# Shaping a nanobody for an MPN domain-containing protein

The target is an MPN domain-containing protein from Sphingomonadales.

Target sequence: MTTVLDKARQEPLDPQQARVSAMIAYLRRTVLAAPQGCERFHAIFVDDRRAFLADATLGEGGSAALSVRMRHLFAKALSVGANGLIIAHNHPSGDCRPSAKDIVSTRRLKEIAVALDIELIDHLIITESAVYSMRAGGNL

Starting nanobody, numbered sequentially along the chain: DVQLVESGGGLVQPGGSLRLSCAASESISKYGLMAWYRQGPGEQRELVAVIFRNGFPYYADSVKGRFTISRDNAKNMVYLLMSNLRPEDTAVYYCNRNFSDPWGQGTQVTVSS

Predicted starting complex, target first:
């Protein structure tokens, strides 16, 4: 599996790959800046060419208000005319493997996105040492 | 609708420095990112650096440690401070929001001994 985090590469990135790498680095910095012990969910909204339109923090701390987060997420997506979403959150534990709840939530996000003609491009789980991709892991 | 005008290029010796400026015709505070690109002779434009609204920078590997991108939202300016320049940095440098049309005329940087 080839990822944008492959540190062994010496070839120059083409402009599109470099833009995706910049957006992933931005997501990583943003979610890892969460207060200690907290999960932060953050989204990047893109157009049909994967150009950056906007971003938003979806929530911090516990996950009790999932439906509120999804309403806010998709309200923002529609307001900026997004065609795609890239979502990330951190695991304070340092383990980037998805929980069962993460997998279920990702599938539900995909279902809602499809209903609105919006692509869930990926959902990343980020720790200081690693990144897990739901798409690469087969959960999308 | 935003117009971006690049300036600050010139001829410089290897090891030298230049500061490029990008002036925007309207507020850039609403844009989540601004970027510098460059295009050498016969080459495609390549991403050089990105600056997000909150000040987070990202650099291509070829310039990391030598270039510094910054933005001044109050002045609608984006800057690229280039240090320790090498002949391979010779290119036309462009400021742009999303690697999309329209592009400005750019500013020529030539690094030659």
């Amino acid at each position: 599996m080839t990822t944008v985090l492959d540190k062994a590469r010496q070839e120059p990135l083409d402009p599109q790959q470099a833009r995706v790498s910049a957006m992933i680095a931005y997501l990583r910095r943003t979610v890892l800046a969460a207060p200690q012990g907290c999960e932060r969910f953050h989204a990047i909204f893109v157009d049909d060419r994967r150009a950056f339109l906007a971003d938003a923090t979806l929530g911090e701390g516990g996950s009790a208000a999932l439906s509120v987060r999804m309403r806010h997420l998709f309200a923002k997506a529609l307001s900026v005319g997004a065609n795609g979403l890239i979502i990330a959150h951190n695991h304070p534990s340092g383990d980037c493997r998805p929980s069962a709840k993460d997998i279920v939530s990702t599938r539900r996000l995909k279902e809602i996105a499809v209903a609105l003609d919006i692509e869930l491009i990926d959902h990343l789980i980020i720790t200081e040492s690693a990144v897990y991709s739901m798409r690469a892991g087969g959960n999308l | 609708d935003v117009q971006l005008v690049e300036s600050g290029g010139g001829l410089v010796q290897p090891g030298g420095s230049l500061r490029l400026s990008c002036a925007a015709s309207e507020s850039i505070s609403k844009y989540g990112l601004m970027a510098w690109y460059r295009q050498g002779p016969g080459e495609q434009r390549e991403l050089v650096a990105v600056i997000f609204r909150n000040g987070f920078p990202y650099y291509a590997d070829s310039v990391k440690g030598r270039f510094t991108i910054s933005r001044d939202n109050a002045k609608n300016m984006v800057y690229l401070l280039m240090s320790n320049l090498r002949p391979e940095d010779t290119a036309v440098y462009y400021c742009n929001r999303n690697f999309s049309d329209p592009w400005g005329q750019g500013t020529q940087v030539t690094v030659s001994s």

Every structure and binding change here is computed by a model rather than measured.

## CDR3 and the CDR2 aromatics

Problem: Are the binder swaps N98H and F99Y, together, good or bad for binding?

Solution: Bad, the model predicts. In the starting design, CDR3 residue N98 lies against target A51 and hydrogen bonds through its backbone to target R19, while binder F99 rests on target P15. The new design cannot be placed confidently, so neither swap can be singled out. The starting design remains the current lead.

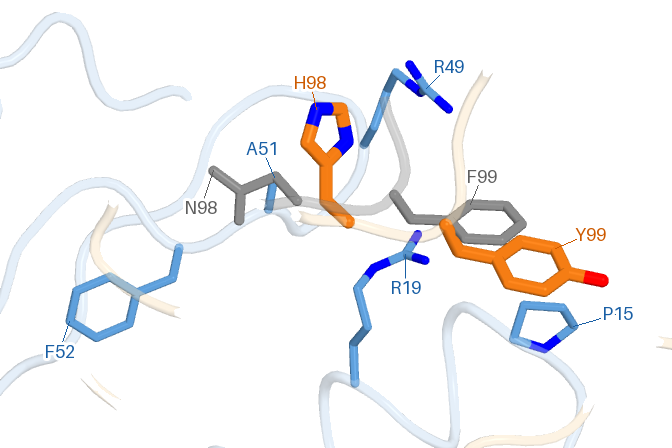
N98H and F99Y near target P15, R19 and A51, with old side chains gray, new ones orange and target residues blue. Here and below, any dashes link polar atoms that lie close in one sampled model; the text goes by what most predictions agree on, which may be fewer bonds.

Problem: How does predicted affinity change with binder swaps F52L and Y58F?

Solution: Predicted affinity falls. In CDR2, binder F52 sits against target A22, M23, Y26 and the target's own F52, while binder Y58 covers target S21, A22 and A25. Losing the first residue's ring or the second's hydroxyl could matter, but no reliable pose emerges to distinguish them.

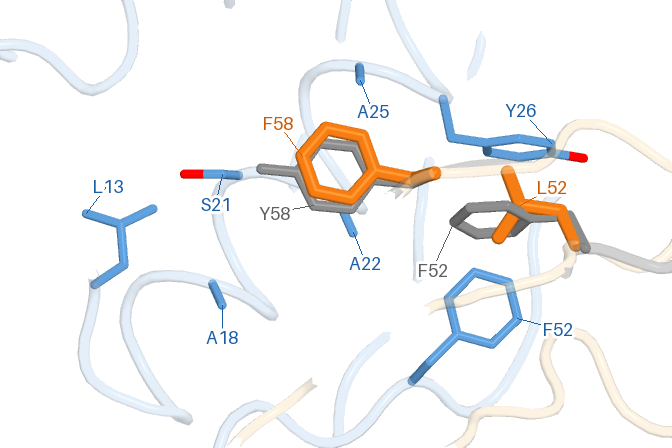
F52L and Y58F, overlaid on the earlier pose, near target S21, A22, A25 and Y26.

Problem: What effect do F52Y and F99W have on the binder's affinity for the target?

Solution: Modelled affinity decreases. Both positions stay aromatic but grow. Crowding near target A22 and M23, or near P15, is conceivable, though the new contacts are uncertain.

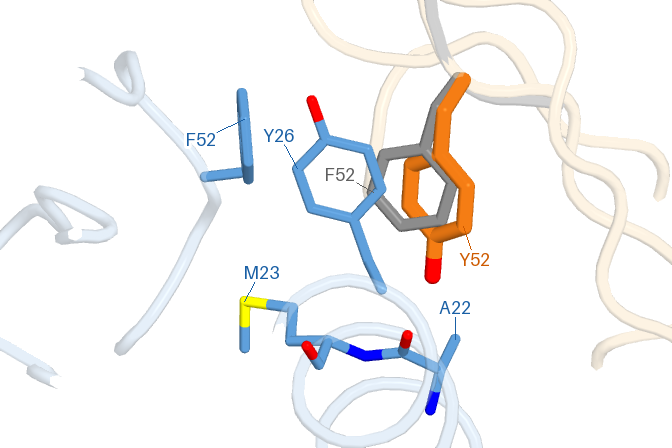
F52Y, overlaid on the earlier pose, with target A22, M23, Y26 and F52.

Problem: What is the expected binding outcome of F52Q with F99Y?

Solution: Probably diminished binding, and the model settles on no clear pose. Glutamine offers a polar amide to the largely nonpolar patch that binder F52 covers. That seems a poor match, but F99Y, present in an earlier losing design too, may share the blame.

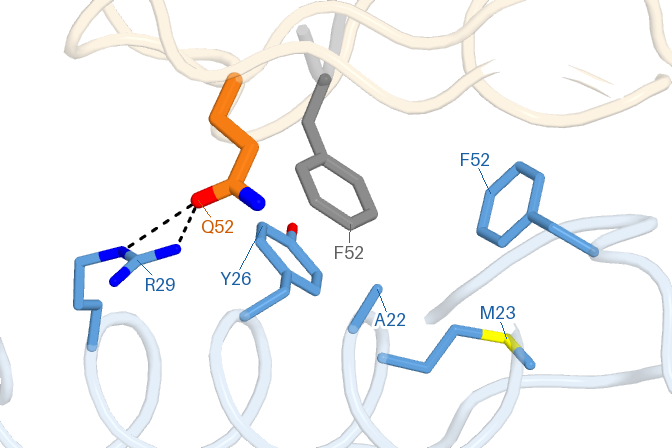
F52Q with target A22, M23, Y26, R29 and F52.

## CDR1 and the neighboring loops

Problem: Is G32W with F52I good or bad for binding?

Solution: Bad, by prediction. G32 in CDR1 only grazes target F52. Tryptophan adds considerable bulk there, while isoleucine replaces the flat CDR2 ring with a branched chain. Either could disturb the fit, and no dependable pose results.

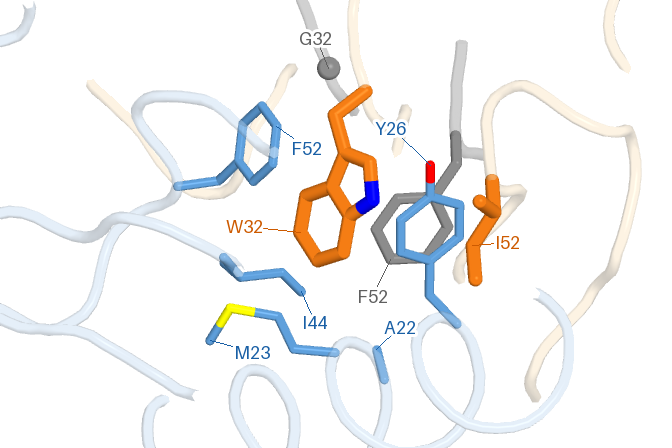
G32W and F52I near target A22, M23, Y26 and F52.

Problem: How does predicted affinity respond to F52I with Y58D?

Solution: Predicted affinity falls. Two rings lying on the target helix disappear, and aspartate brings a charge to the small residues S21, A22 and A25 on that helix. Lost packing is plausible, although the new arrangement is unresolved.

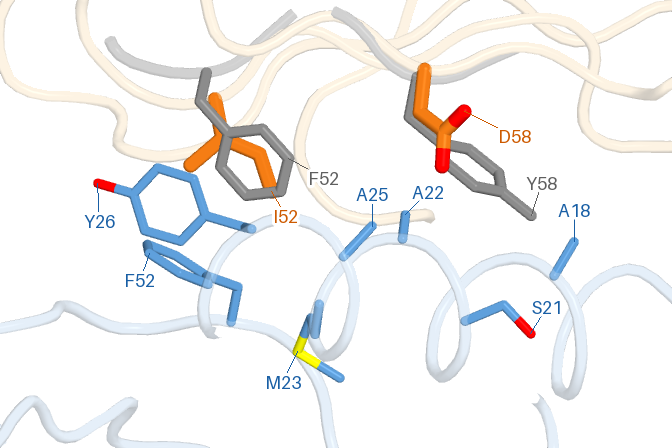
F52I and Y58D, overlaid on the earlier pose, near target S21, A22, M23 and A25.

Problem: How do G32S, L33H and F99V affect affinity?

Solution: Computed affinity decreases. L33 in CDR1 leans on target F52, and histidine is a more polar partner for that ring. Serine also restricts the backbone at binder position 32, and valine shortens the side chain that meets target P15. Without a trustworthy pose, the cause stays open.

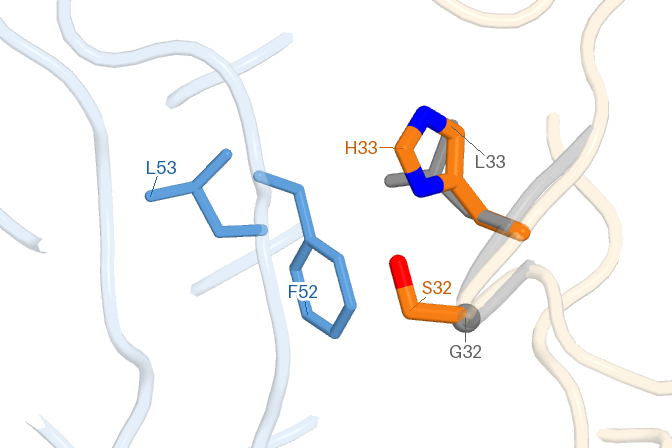
G32S and L33H, overlaid on the earlier pose, beside target F52 and L53.

## CDR3 and the target loop

Problem: What binding outcome is expected from S29A, N98D and F99S?

Solution: Probably improved binding, and this design becomes the current lead with all three swaps. The contacts do not explain the gain. Binder position 29 has no steady partner before or after. D98 keeps target A51 but loses the backbone hydrogen bond to target R19, and S99 gives up target P15 to brush target R49. A negative charge may suit this arginine-rich region, but no salt bridge appears.

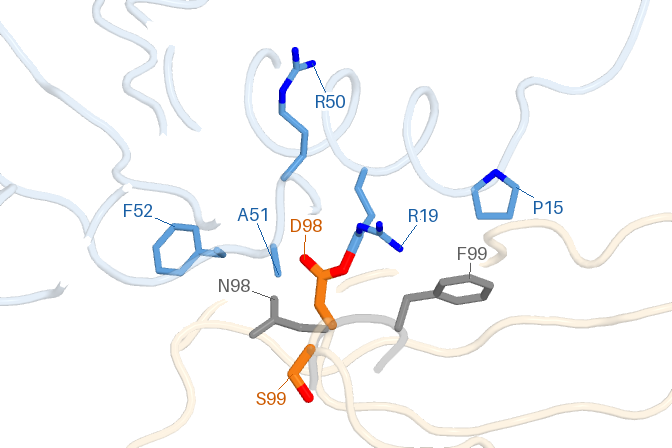
N98D and F99S near target P15, R19, R50 and A51.

Problem: On this new lead, are L33I, D98N and S99G good or bad for binding?

Solution: Bad for predicted binding. Binder I33 still meets target F52, and G99 skims target R19 in place of R49. N98 keeps target A51 and even adds packing on target F52 and a hydrogen bond to its backbone. Lost charge or glycine's flexibility might outweigh these additions, but the contacts alone do not account for the decline.

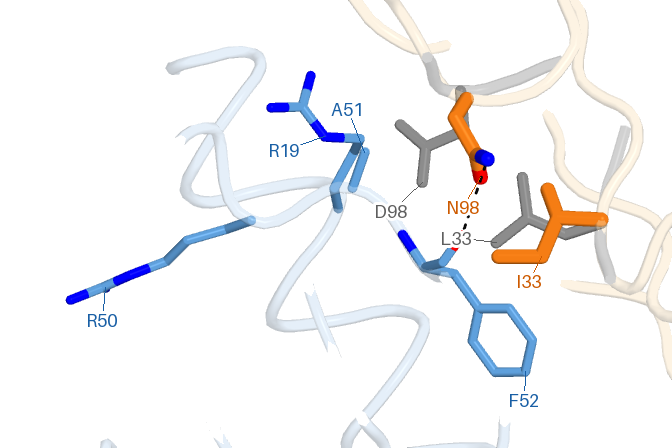
L33I and D98N with target R19, R50, A51 and F52.

Problem: What change in predicted affinity follows S99F alone?

Solution: Predicted affinity holds about steady, so the current lead keeps S99. The restored ring rests against target R19, replacing serine's faint contact with target R49, but binder D98 loses its packing on target A51. These effects may cancel. The result also suggests that F99S contributes little to the earlier gain.

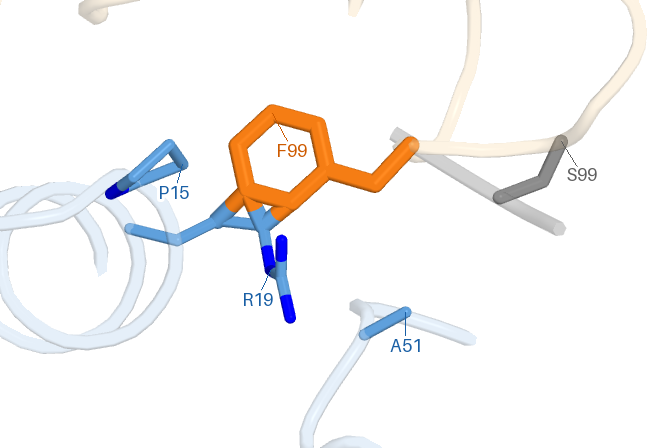
S99F with target P15, R19 and A51.

## CDR2 along the target helix

Problem: What is the effect of G32L, Y58H and S100W on affinity?

Solution: Predicted affinity decreases, with no well-defined pose. Histidine offers the target helix a smaller, more polar ring than Y58. The other swaps add bulk where binder G32 approaches target F52 and binder S100 lies on target R49. Any of them could be responsible.

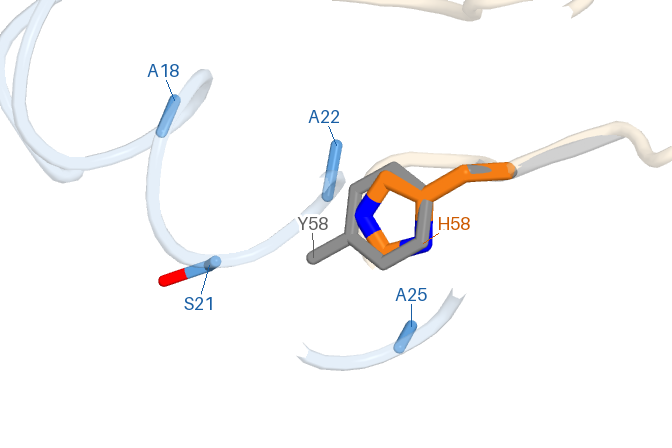
Y58H, overlaid on the earlier pose, with target A18, S21, A22 and A25.

Problem: What is the expected binding outcome of Y58L alone?

Solution: Probably greatly diminished binding. Tyrosine spreads over target S21, A22 and A25, whose short side chains leave room for a broad ring. Leucine yields no convincing pose. This isolated swap suggests that hydrophobicity is not enough, and that tyrosine's shape, reach or hydroxyl matters.

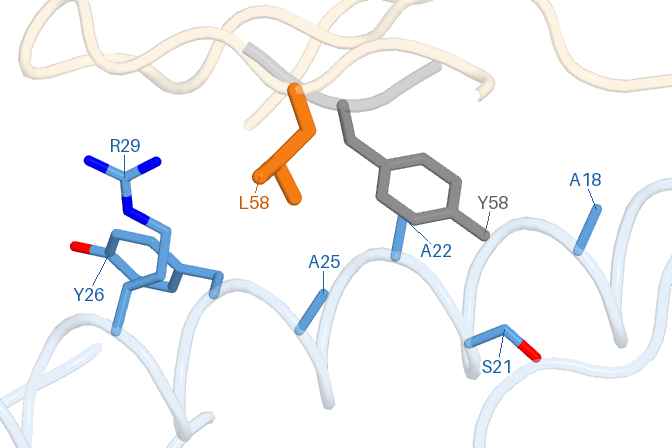
Y58L near target A18, S21, A22 and A25.

Problem: Is F56L good or bad for binding?

Solution: Very bad, according to the model. Binder F56 nestles against target A25, Y26 and R29, where a ring can complement both an aromatic neighbor and arginine's flat, charged end. Leucine presumably cannot reproduce this fit, and the binder's placement becomes uncertain.

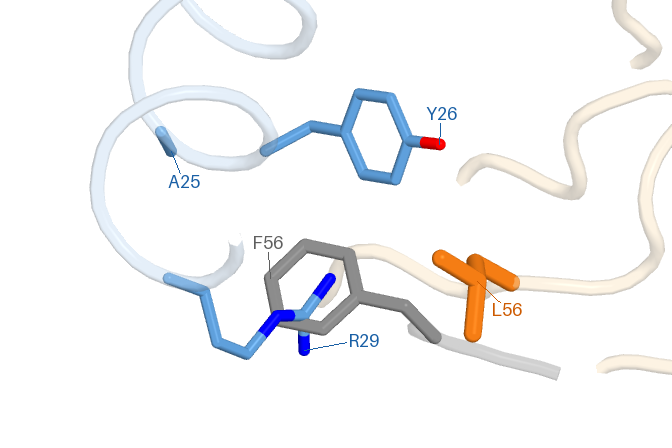
F56L with target A25, Y26 and R29.

Problem: How does N54D change predicted affinity?

Solution: Predicted affinity rises sharply, and D54 joins the current lead. Asparagine makes only glancing contact with target Y26, whereas aspartate forms a salt bridge with target R29. Adding a complementary charge at nearly the same size likely explains the gain, even though binder D98 loses its packing on target A51.

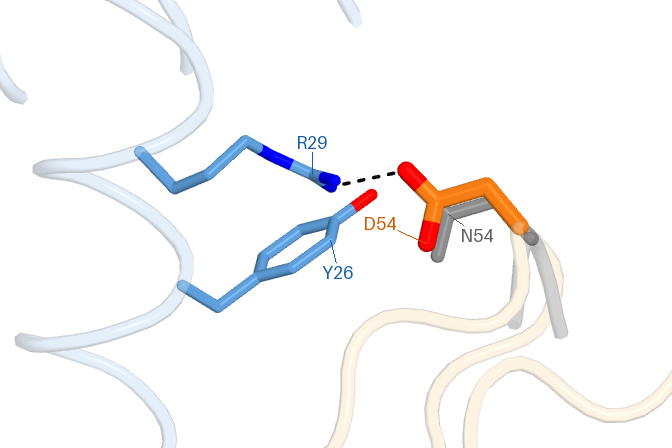
N54D with target Y26 and R29.

Problem: What do G32N and D54M do to affinity?

Solution: Modelled affinity decreases steeply, and the current lead stands. Uncharged methionine cannot keep the salt bridge to target R29, a likely cost. However, G32N also adds a side chain near target F52, and there is no reliable pose to separate the effects.

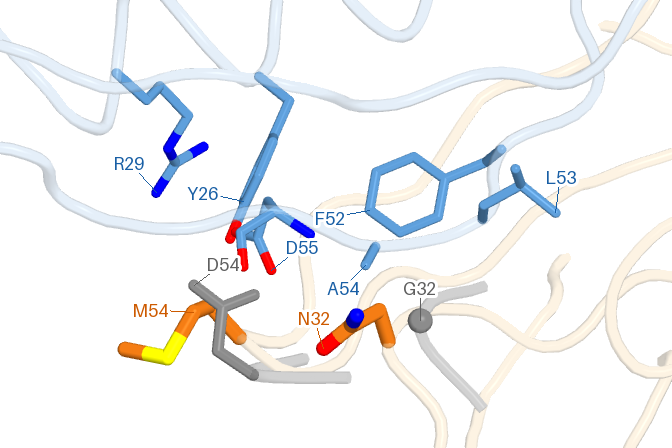
G32N and D54M near target Y26, R29, F52 and L53.

## CDR3 between the target helix and loop

Problem: What is the expected binding outcome of S99F with S100R?

Solution: Probably much improved binding, and both swaps are kept. The two serines only skim the target loop around R49. In the new, shifted pose, binder F99 packs against target R19, M23 and A51 and hydrogen bonds through its backbone to R19. Binder R100 hydrogen bonds to the backbone of target F52.

Elsewhere, binder R53 gains a salt bridge with target D55, and the backbones of binder D98 and target F52 form a hydrogen bond. In exchange, binder V50 leaves target A22, and the two F52 rings part. Since S99F alone is neutral on an earlier lead, R100 may help the ring find a better seat, but S100R is never tested alone.

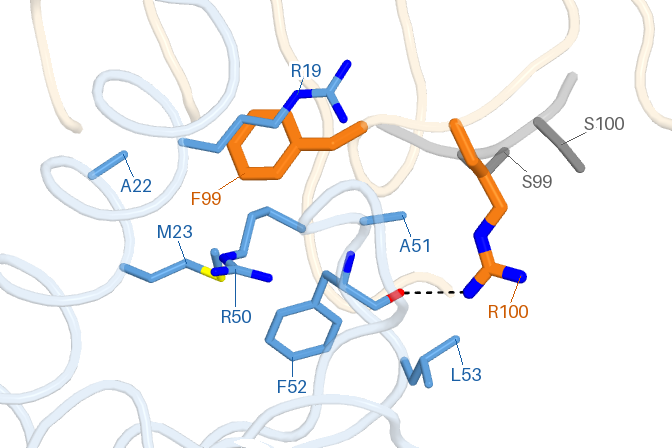
S99F and S100R, with the old binder overlaid on the new pose, near target R19, M23, A51 and F52.

## The whole interface

This last design is the best overall, with far better predicted binding than the start and a confidently modelled interface. It carries S29A, N54D, N98D and S100R, with position 99 back to phenylalanine.

Final sequence: DVQLVESGGGLVQPGGSLRLSCAASESIAKYGLMAWYRQGPGEQRELVAVIFRDGFPYYADSVKGRFTISRDNAKNMVYLLMSNLRPEDTAVYYCNRDFRDPWGQGTQVTVSS

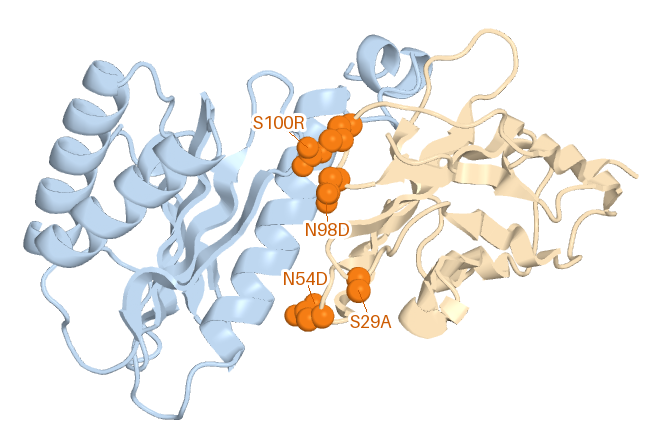
The final complex, with the target pale blue, the binder pale orange and side chains that differ from the start as orange spheres.

The predictions favor aromatic CDR2 side chains along the target helix: F52, F56 and Y58. Leucine alone is very costly at 56 or 58. Every design replacing binder F52 also loses, though always alongside another swap. Around these rings, the model favors complementary charges, most clearly binder D54 against target R29, with binder R53 also meeting target D55.

In CDR3, the favored combination is D98, F99 and R100, which supplies hydrogen bonds to the backbone of target F52 and a ring against target R19, M23 and A51. Binder L33 and framework L47 add nonpolar contacts with target F52 and A18 respectively, and framework Y37 hydrogen bonds to target R19.

The predictions argue against removing the CDR2 rings or the negative charge at binder position 54. More tentatively, they favor leaving binder G32 alone, since its replacements appear only in losing combinations.